Target, an immunity 53 family protein from Nannocystis: MTHPSHPPAPSADPVLTRLQSWYASMCNDSWEHAHGVRIDTLDNPGWLVRIELGGAVLPAESFQPVIIDRSDSDWVRCRVEDGSFQATGGVANLLEILEIFLRFAGA

Starting binder, a 117-residue nanobody: EVQLVESGGGLVQTGGSLRLSCTASGSSTSFAAEGWYRQVPGTQYELVAGIYDFGRIYYEDSVKGRFTISRDNAKNTLYLQMNSLKPEDTGMYYCAGLSFDTPRKSWGQGTQVTVSS

In silico complex, binder last:
């Protein structure tokens, strides 16, 4: 019996796939009721990212804050504070922010 | 909720100075981004100056060298020092802040700045 042919799923960016997998691994019928991932925009312009760490086994003190300034439109700021990963960056820096998070989270 | 209250507006002559203040109160006053916006009625809001995480600062080109944004964390107050004012600076000035803990910018009620020639 030949396997029916299905179109392949659209290719996903590896960063987004890793973020999705990390989020799925955090869900336990409790954590996701009060925690999550927020991605928003800034007026100057740029990105804001907040990822709640909650009961994750990630020591906040192990994250070295990131300050990168390459140009007015290419910059990143990341820290862990108050139980969350908190980041801002320029218009082109969303994936870079998420990669920084994912490396910190071991994802 | 966070509440923002502006003050310091008024009538001033061309070449004069004003200092606007925006005091934050409420449950979340740690902002990822905060700034001053201005509007002439019937126009869109214009970001005049912003202060961002780790102290990164933005100024609109037309105010560079004349306006200075700053923050006093002990007073939860954002300032806009406006020097060498021009009639084109006339408008309603609003402060706004976006915290990591809230889904939307919080806005003040505005303070009028009028620059006479």
């Amino acid at each position: 019996m030949t396997h029916p042919s299905h179109p392949p799923a659209p290719s996903a960016d590896p960063v987004l796939t890793r973020l999705q997998s990390w989020y799925a691994s955090m869900c336990n019928d409790s954590w996701e009721h009060a925690h999550g991932v927020r991605i928003d925009t800034l007026d100057n312009p740029g990105w804001l990212v907040r990822i709640e760490l909650g009961g994750a086994v990630l020591p906040a003190e192990s994250f070295q804050p990131v300050i990168i300034d390459r140009s007015d439109s290419d910059w990143v700021r990341c820290r862990v504070e108050d139980g969350s990963f908190q980041a801002t960056g320029g218009v082109a820096n969303l994936l870079e922010i998420l990669e920084i998070f994912l490396r910190f989270a071991g994802a | 909720e966070v509440q923002l209250v502006e003050s310091g507006g008024g009538l001033v002559q061309t070449g004069g100075s004003l200092r606007l203040s925006c005091t934050a109160s409420g449950s979340s006053t740690s902002f990822a981004a905060e700034g001053w916006y201005r509007q002439v009625p019937g126009t869109q809001y214009e970001l005049v100056a912003g202060i961002y995480d780790f102290g990164r600062i933005y100024y609109e080109d037309s105010v560079k060298g004349r306006f200075t944004i700053s923050r006093d964390n002990a007073k939860n107050t954002l300032y806009l020092q406006m020097n060498s004012l021009k009639p084109e600076d006339t408008g309603m000035y609003y402060c706004a802040g976006l915290s990591f803990d809230t889904p939307r910018k919080s806005w003040g009620q505005g303070t009028q700045v009028t620059v006479s020639s």

The site is mostly strand surface, where target L42, L48, I67 and W75 lie among arginines (R38, R50, R77, R79) and aspartates (D40, D43, D69, D72). Numbering is sequential along each chain, without an antibody scheme. All structures and effects here come from computation, not experiment. Each round mutates the reference, the best binder so far, which at first is the starting sequence.

## Round 1: A33->E, F100->W

Together these make predicted binding much weaker. In CDR1, A33 only grazes target L42, while F100 in CDR3 rests against target L48, R50, Q86 and A87. Both side chains grow, but with no reliable model of the complex, neither can be blamed.

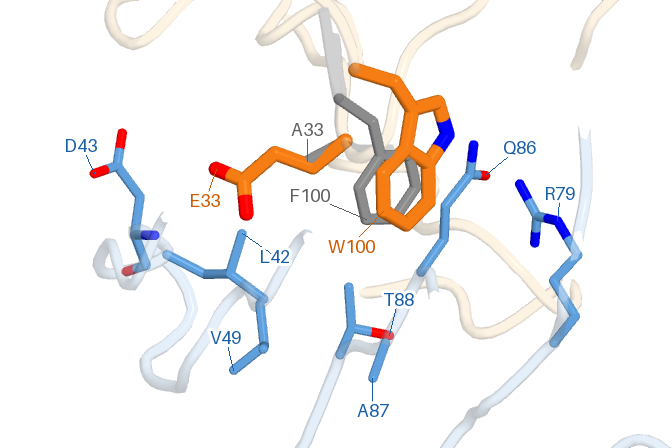
A33->E and F100->W overlaid on the earlier pose near target L42, D43 and Q86, with old side chains gray, new ones orange and target residues blue. In every panel, a dashed line is a polar contact in that particular model; the text goes by what most predictions agree on, which may be fewer bonds.

## Round 2: Y52->L, F100->W

Our calculations indicate that this pair strongly disfavors complex formation. Y52 in CDR2 lies against target N44, and leucine lacks its ring and hydroxyl. The variant finds no convincing placement, so its contacts are unknown.

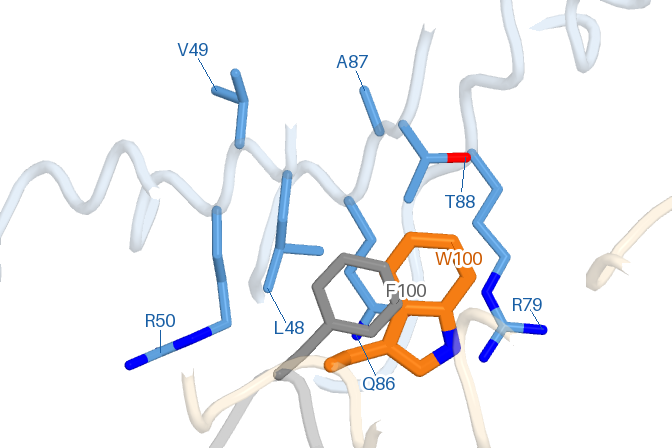
F100->W beside target L48, R50 and Q86.

## Round 3: A33->L, R56->V

Following these mutations, the binder is predicted to bind far more weakly. R56 in CDR2 forms salt bridges with target D69 and D72, which valine cannot do. That loss may matter, although the model is too uncertain to separate it from the added bulk at 33.

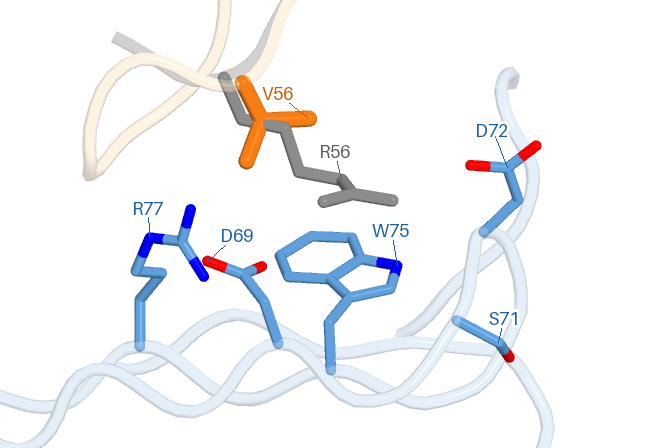
R56->V overlaid on the earlier pose near target D69, D72 and W75.

## Round 4: R56->K, L98->R

When these enter the reference, predicted binding is greatly weakened, and no dependable pose emerges. Lysine keeps the charge at 56 but offers fewer hydrogen bonds. In CDR3, L98->R puts a charge where a leucine meets target L48, plausibly spoiling a hydrophobic contact.

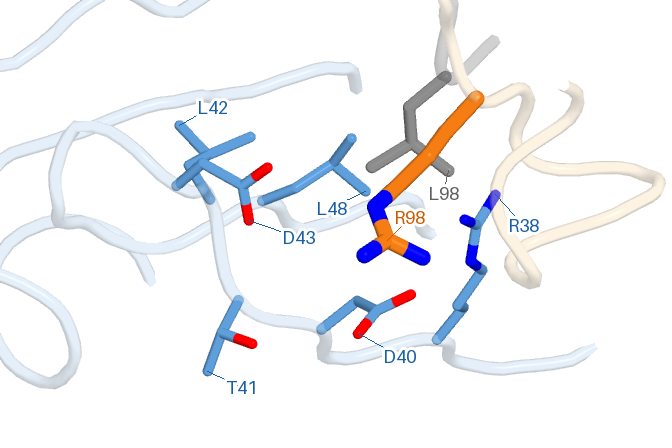
L98->R overlaid on the earlier pose near target R38 and L48.

## Round 5: A32->R, F100->W

Compared with the reference, this pair is predicted to reduce affinity sharply. A32 in CDR1 and F100 both touch target L48. A long, charged arginine may fit poorly there, though no trustworthy structure is available to check.

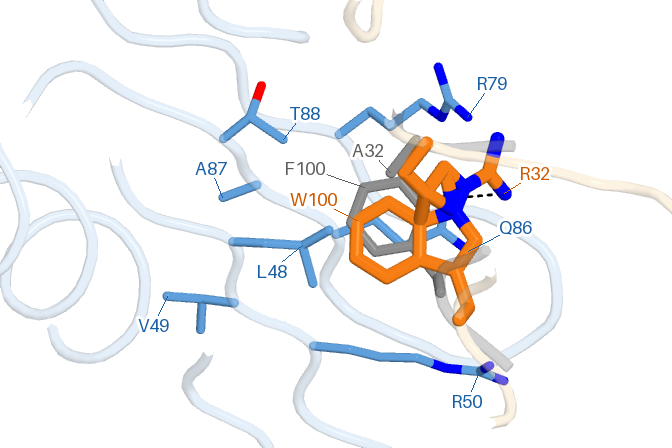
A32->R and F100->W around target L48 and R50.

## Round 6: S99->E, D101->T

This CDR3 variant gives a predicted affinity loss. S99 hydrogen-bonds to target R38 through its backbone, which glutamate could in principle also do. Threonine, however, cannot replace the salt bridge from D101 to target R50. The pose is uncertain, so that explanation is tentative.

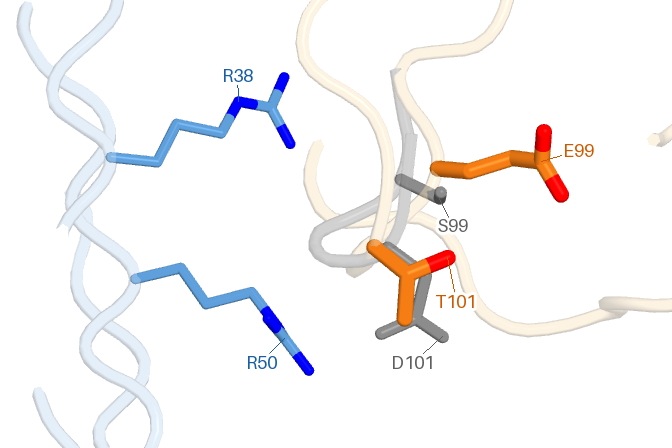
S99->E and D101->T overlaid on the earlier pose beside target R38 and R50.

## Round 7: A33->E, F54->Q

These mutations make predicted binding stronger, and both are carried forward. Where alanine hardly reached the target, E33 lies against L42 and D43 and hydrogen-bonds to the backbone of D43 and N44. Those bonds may outweigh its closeness to the negative D43 side chain.

In CDR2, Q54 gives up phenylalanine's contact with target I67, keeps R77 and R79, and bonds to the C78 backbone. E33 also appeared in round 1, so the accompanying mutation evidently matters.

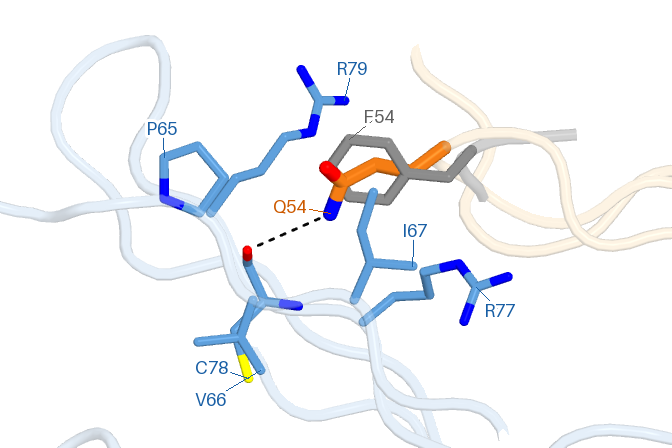
F54->Q among target I67, R77, C78 and R79.

## Round 8: Y52->W, R56->M

The calculations indicate that this pair disfavors complex formation. W52 touches the same target residues that tyrosine now does: L42, N44 and W75. M56 stays against target W75 but loses arginine's hydrogen bond to the D72 backbone, a possible source of the decline.

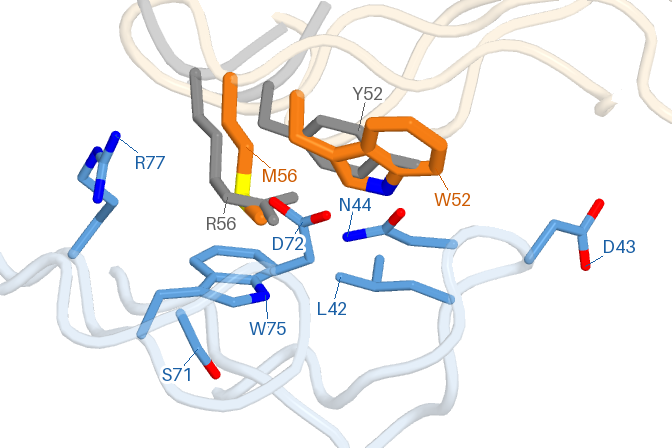
Y52->W and R56->M near target N44, D72 and W75.

## Round 9: S99->Q, P103->Q

With these CDR3 mutations, the binder is expected to bind much more weakly and cannot be placed reliably. S99 bonds to target R38 through its backbone, and P103 only brushes target R38 and D40. These contacts do not explain so large a drop.

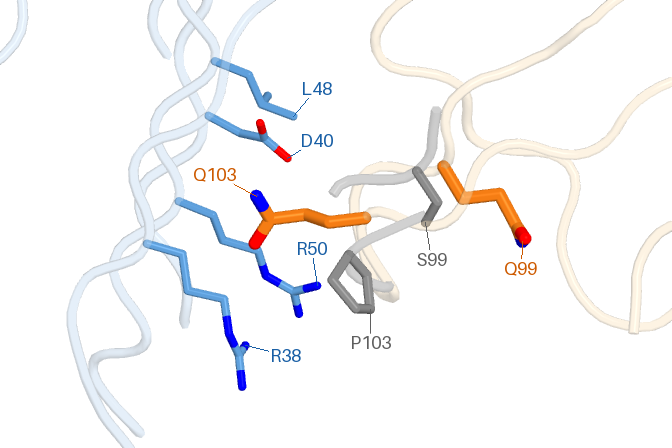
S99->Q and P103->Q near target R38 and D40.

## Round 10: Y52->V, L98->M

Introducing this pair greatly weakens predicted binding. Valine may be too short to span target L42, N44 and W75 as Y52 does, while methionine offers target L48 a more flexible partner than L98. No credible complex emerges to distinguish the two effects.

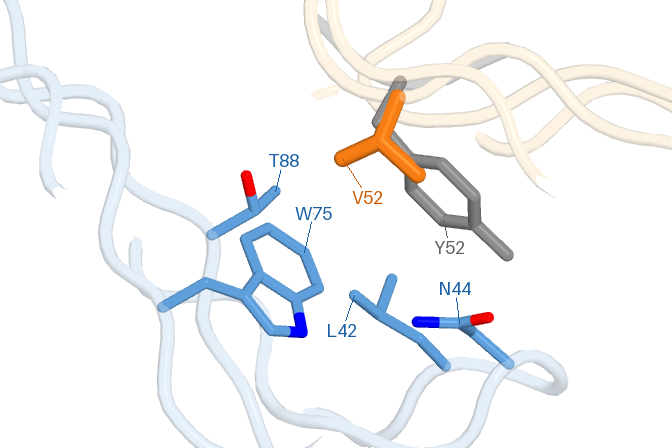
Y52->V overlaid on the earlier pose near target L42, N44 and W75.

## Round 11: F100->W, P103->S

Relative to the reference, these are predicted to enhance affinity, and both are kept. W100 retains phenylalanine's backbone bonds to target R38 and R50 and its packing against L48, R50 and Q86 through T88. S103, like proline, scarcely touches the target. Elsewhere, binder D53 and R56 gain contacts with target R77, and D53 packs against R79.

Tryptophan accompanied large losses in rounds 1, 2 and 5, so its effect appears to depend on context. Replacing proline might let the loop accommodate it, but E33 and Q54 are also present now.

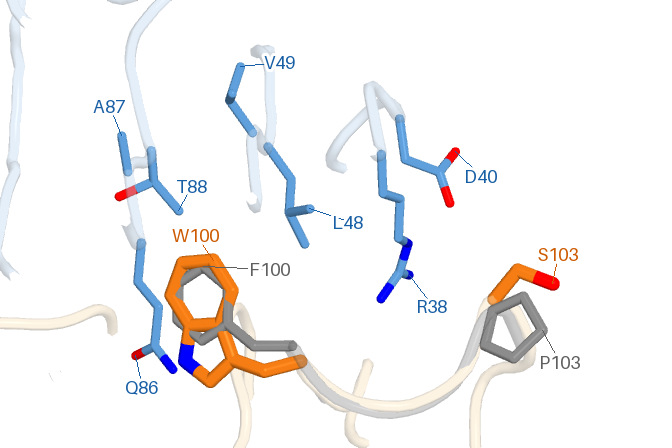
F100->W and P103->S near target R38, L48 and Q86.

## Round 12: E33->I, D101->Y

The variant shows a large predicted affinity loss and no settled pose. Isoleucine cannot make the side-chain bonds from E33 to the backbone of target D43 and N44. Tyrosine removes the charge that pairs with target R50. Either could be costly.

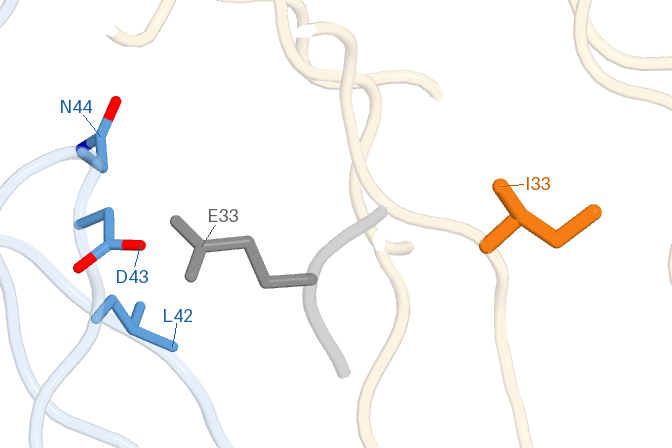
E33->I overlaid on the earlier pose beside target L42, D43 and N44.

## Round 13: A32->L, Y52->F

This pair makes modelled binding much weaker. The binder shifts: L32 reaches target T88 as well as L48, while F52 keeps target N44 but trades L42 and W75 for D43. Framework residues Y37 and L47 lose their packing on target D43. Extra bulk at 32 or the missing hydroxyl at 52 could drive the movement.

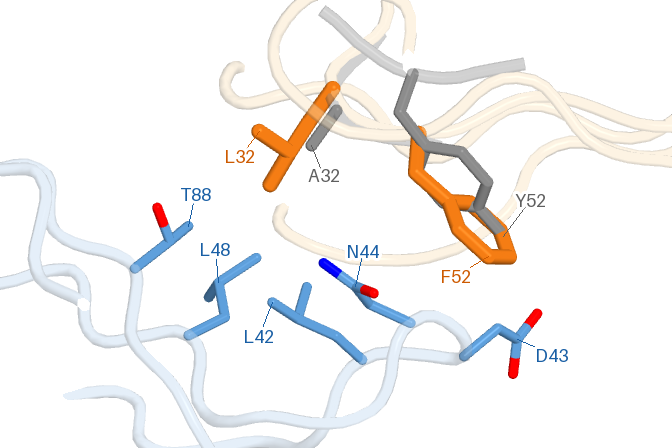
A32->L and Y52->F near target L42, N44 and L48, with the old binder overlaid on the new pose.

## Round 14: R56->V, S103->Q

Our calculations indicate that these strongly disfavor complex formation, leaving the pose unresolved. R56 currently pairs with target D69, bonds to the D72 backbone and lies against W75 and R77. Valine lacks both the reach and the charge, making it a likelier cause than the change at peripheral position 103.

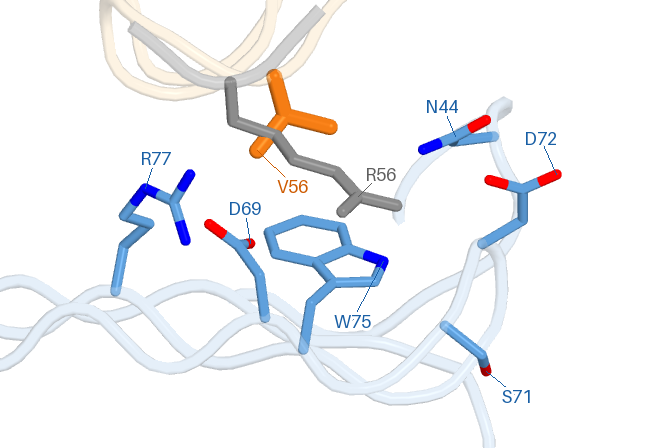
R56->V near target D69, D72, W75 and R77.

## Round 15: G55->Y, S103->D

After these mutations, the binder is predicted to bind more weakly. Y55 in CDR2 packs against target R77, which glycine only skimmed, and D103 makes little contact. Binder R56 gains a salt bridge to target D72, but E33 loses its bond to target N44, and Y52 leaves target W75. The gains seem not to repay the losses.

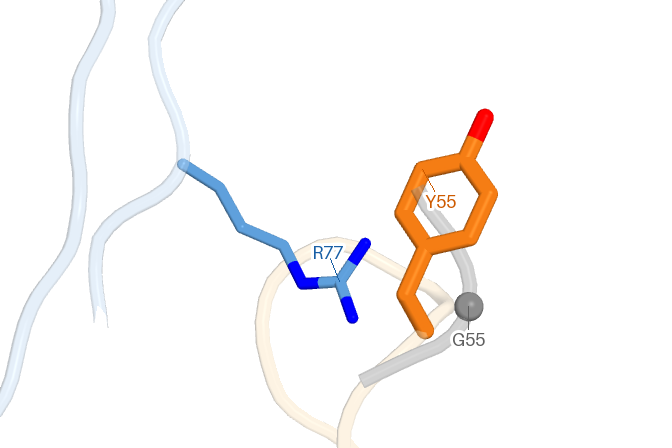
G55->Y beside target R77.

## Round 16: W100->T, K105->R

When these are introduced, predicted binding is severely weakened, with no reliable placement. Threonine probably cannot cover the patch that W100 occupies around target L48 and Q86. Arginine keeps the charge with which K105 in CDR3 pairs with target D43, though its geometry differs.

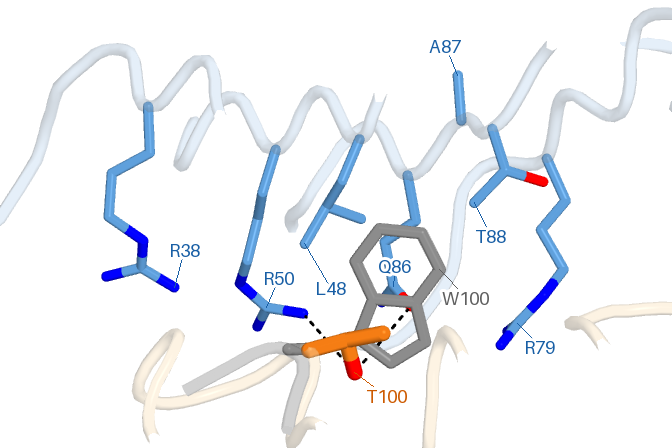
W100->T among target L48, R50, Q86 and T88.

## Round 17: Q54->F, T102->S

Against the reference, this pair is predicted to enhance affinity, and it becomes the new reference. The restored F54 gives up glutamine's hydrogen bonds with target R77 and C78 but packs across P65, I67, R77 and R79. An aromatic ring suits such nonpolar and arginine surfaces. S102 in CDR3 keeps threonine's backbone bond to target R38.

Neither mutation is isolated, but the result suggests that Q54 was not essential to the gain in round 7.

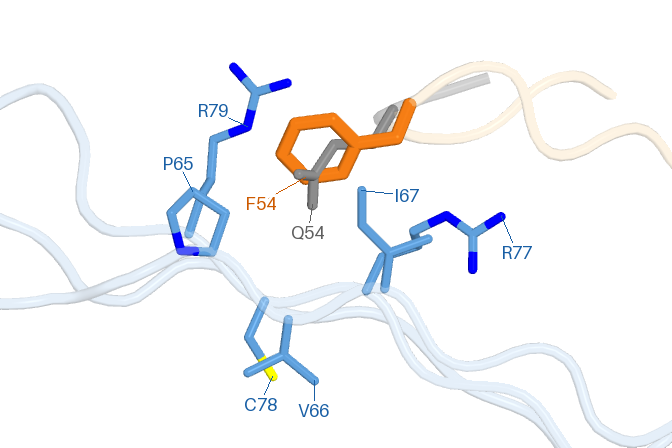
Q54->F among target P65, I67, R77 and R79.

## Round 18: Y52->L, D101->E

This variant brings a predicted affinity loss. L52 keeps tyrosine's three target partners, but E101 loses the salt bridge to target R50 despite having the same charge as aspartate. Side-chain length may therefore matter. Binder D53 also loses contacts with target R77, and F54 leaves target P65.

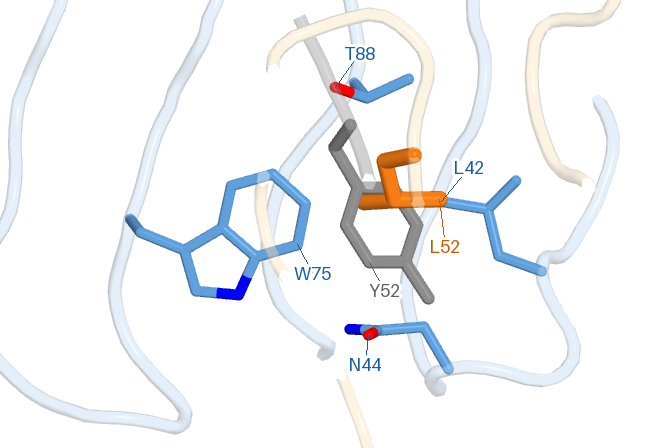
Y52->L near target L42, N44 and W75.

## Round 19: D101->Y, S103->N

These mutations make predicted binding far weaker and yield no dependable complex. S103 has little contact to lose, so the likelier cost is again the salt bridge from D101 to target R50.

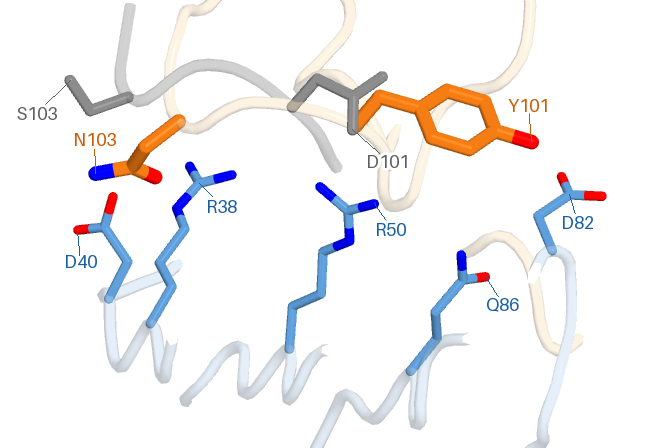
D101->Y and S103->N overlaid on the earlier pose near target R38 and R50.

## The final design and the target's preferences

The best design overall comes from round 17: EVQLVESGGGLVQTGGSLRLSCTASGSSTSFAEEGWYRQVPGTQYELVAGIYDFGRIYYEDSVKGRFTISRDNAKNTLYLQMNSLKPEDTGMYYCAGLSWDSSRKSWGQGTQVTVSS

It carries A33->E, F100->W, T102->S and P103->S. Its interface is modelled with confidence, and it is predicted to bind far more strongly than the starting nanobody.

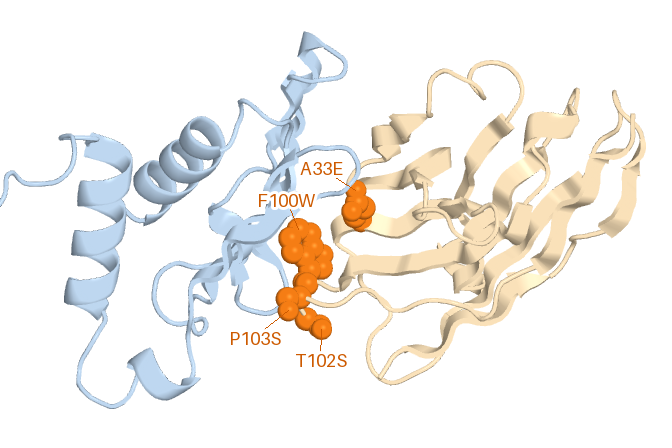
The final complex, with the target pale blue, the binder pale orange and side chains that differ from the start as orange spheres.

The predictions favor aromatic side chains at three binder positions: tyrosine at 52 against target L42, N44 and W75, phenylalanine at 54 over target P65, I67, R77 and R79, and tryptophan at 100, in this background, over target L48 and Q86 through T88. A small A32 and a hydrophobic L98 complete the contact with target L48.

Around these, they favor complementary charges, with binder D53, R56, D101 and K105 meeting target R79, D69, R50 and D43, respectively. Binder E33 reaches the target backbone at D43 and N44, while the CDR3 backbone at 99, 100 and 102 holds target R38.

They argue against enlarging 32 or 99, shrinking 100, or replacing Y52, R56 or D101, even with similar residues. Because every round changes two positions, these preferences are inferences from pairs of mutations.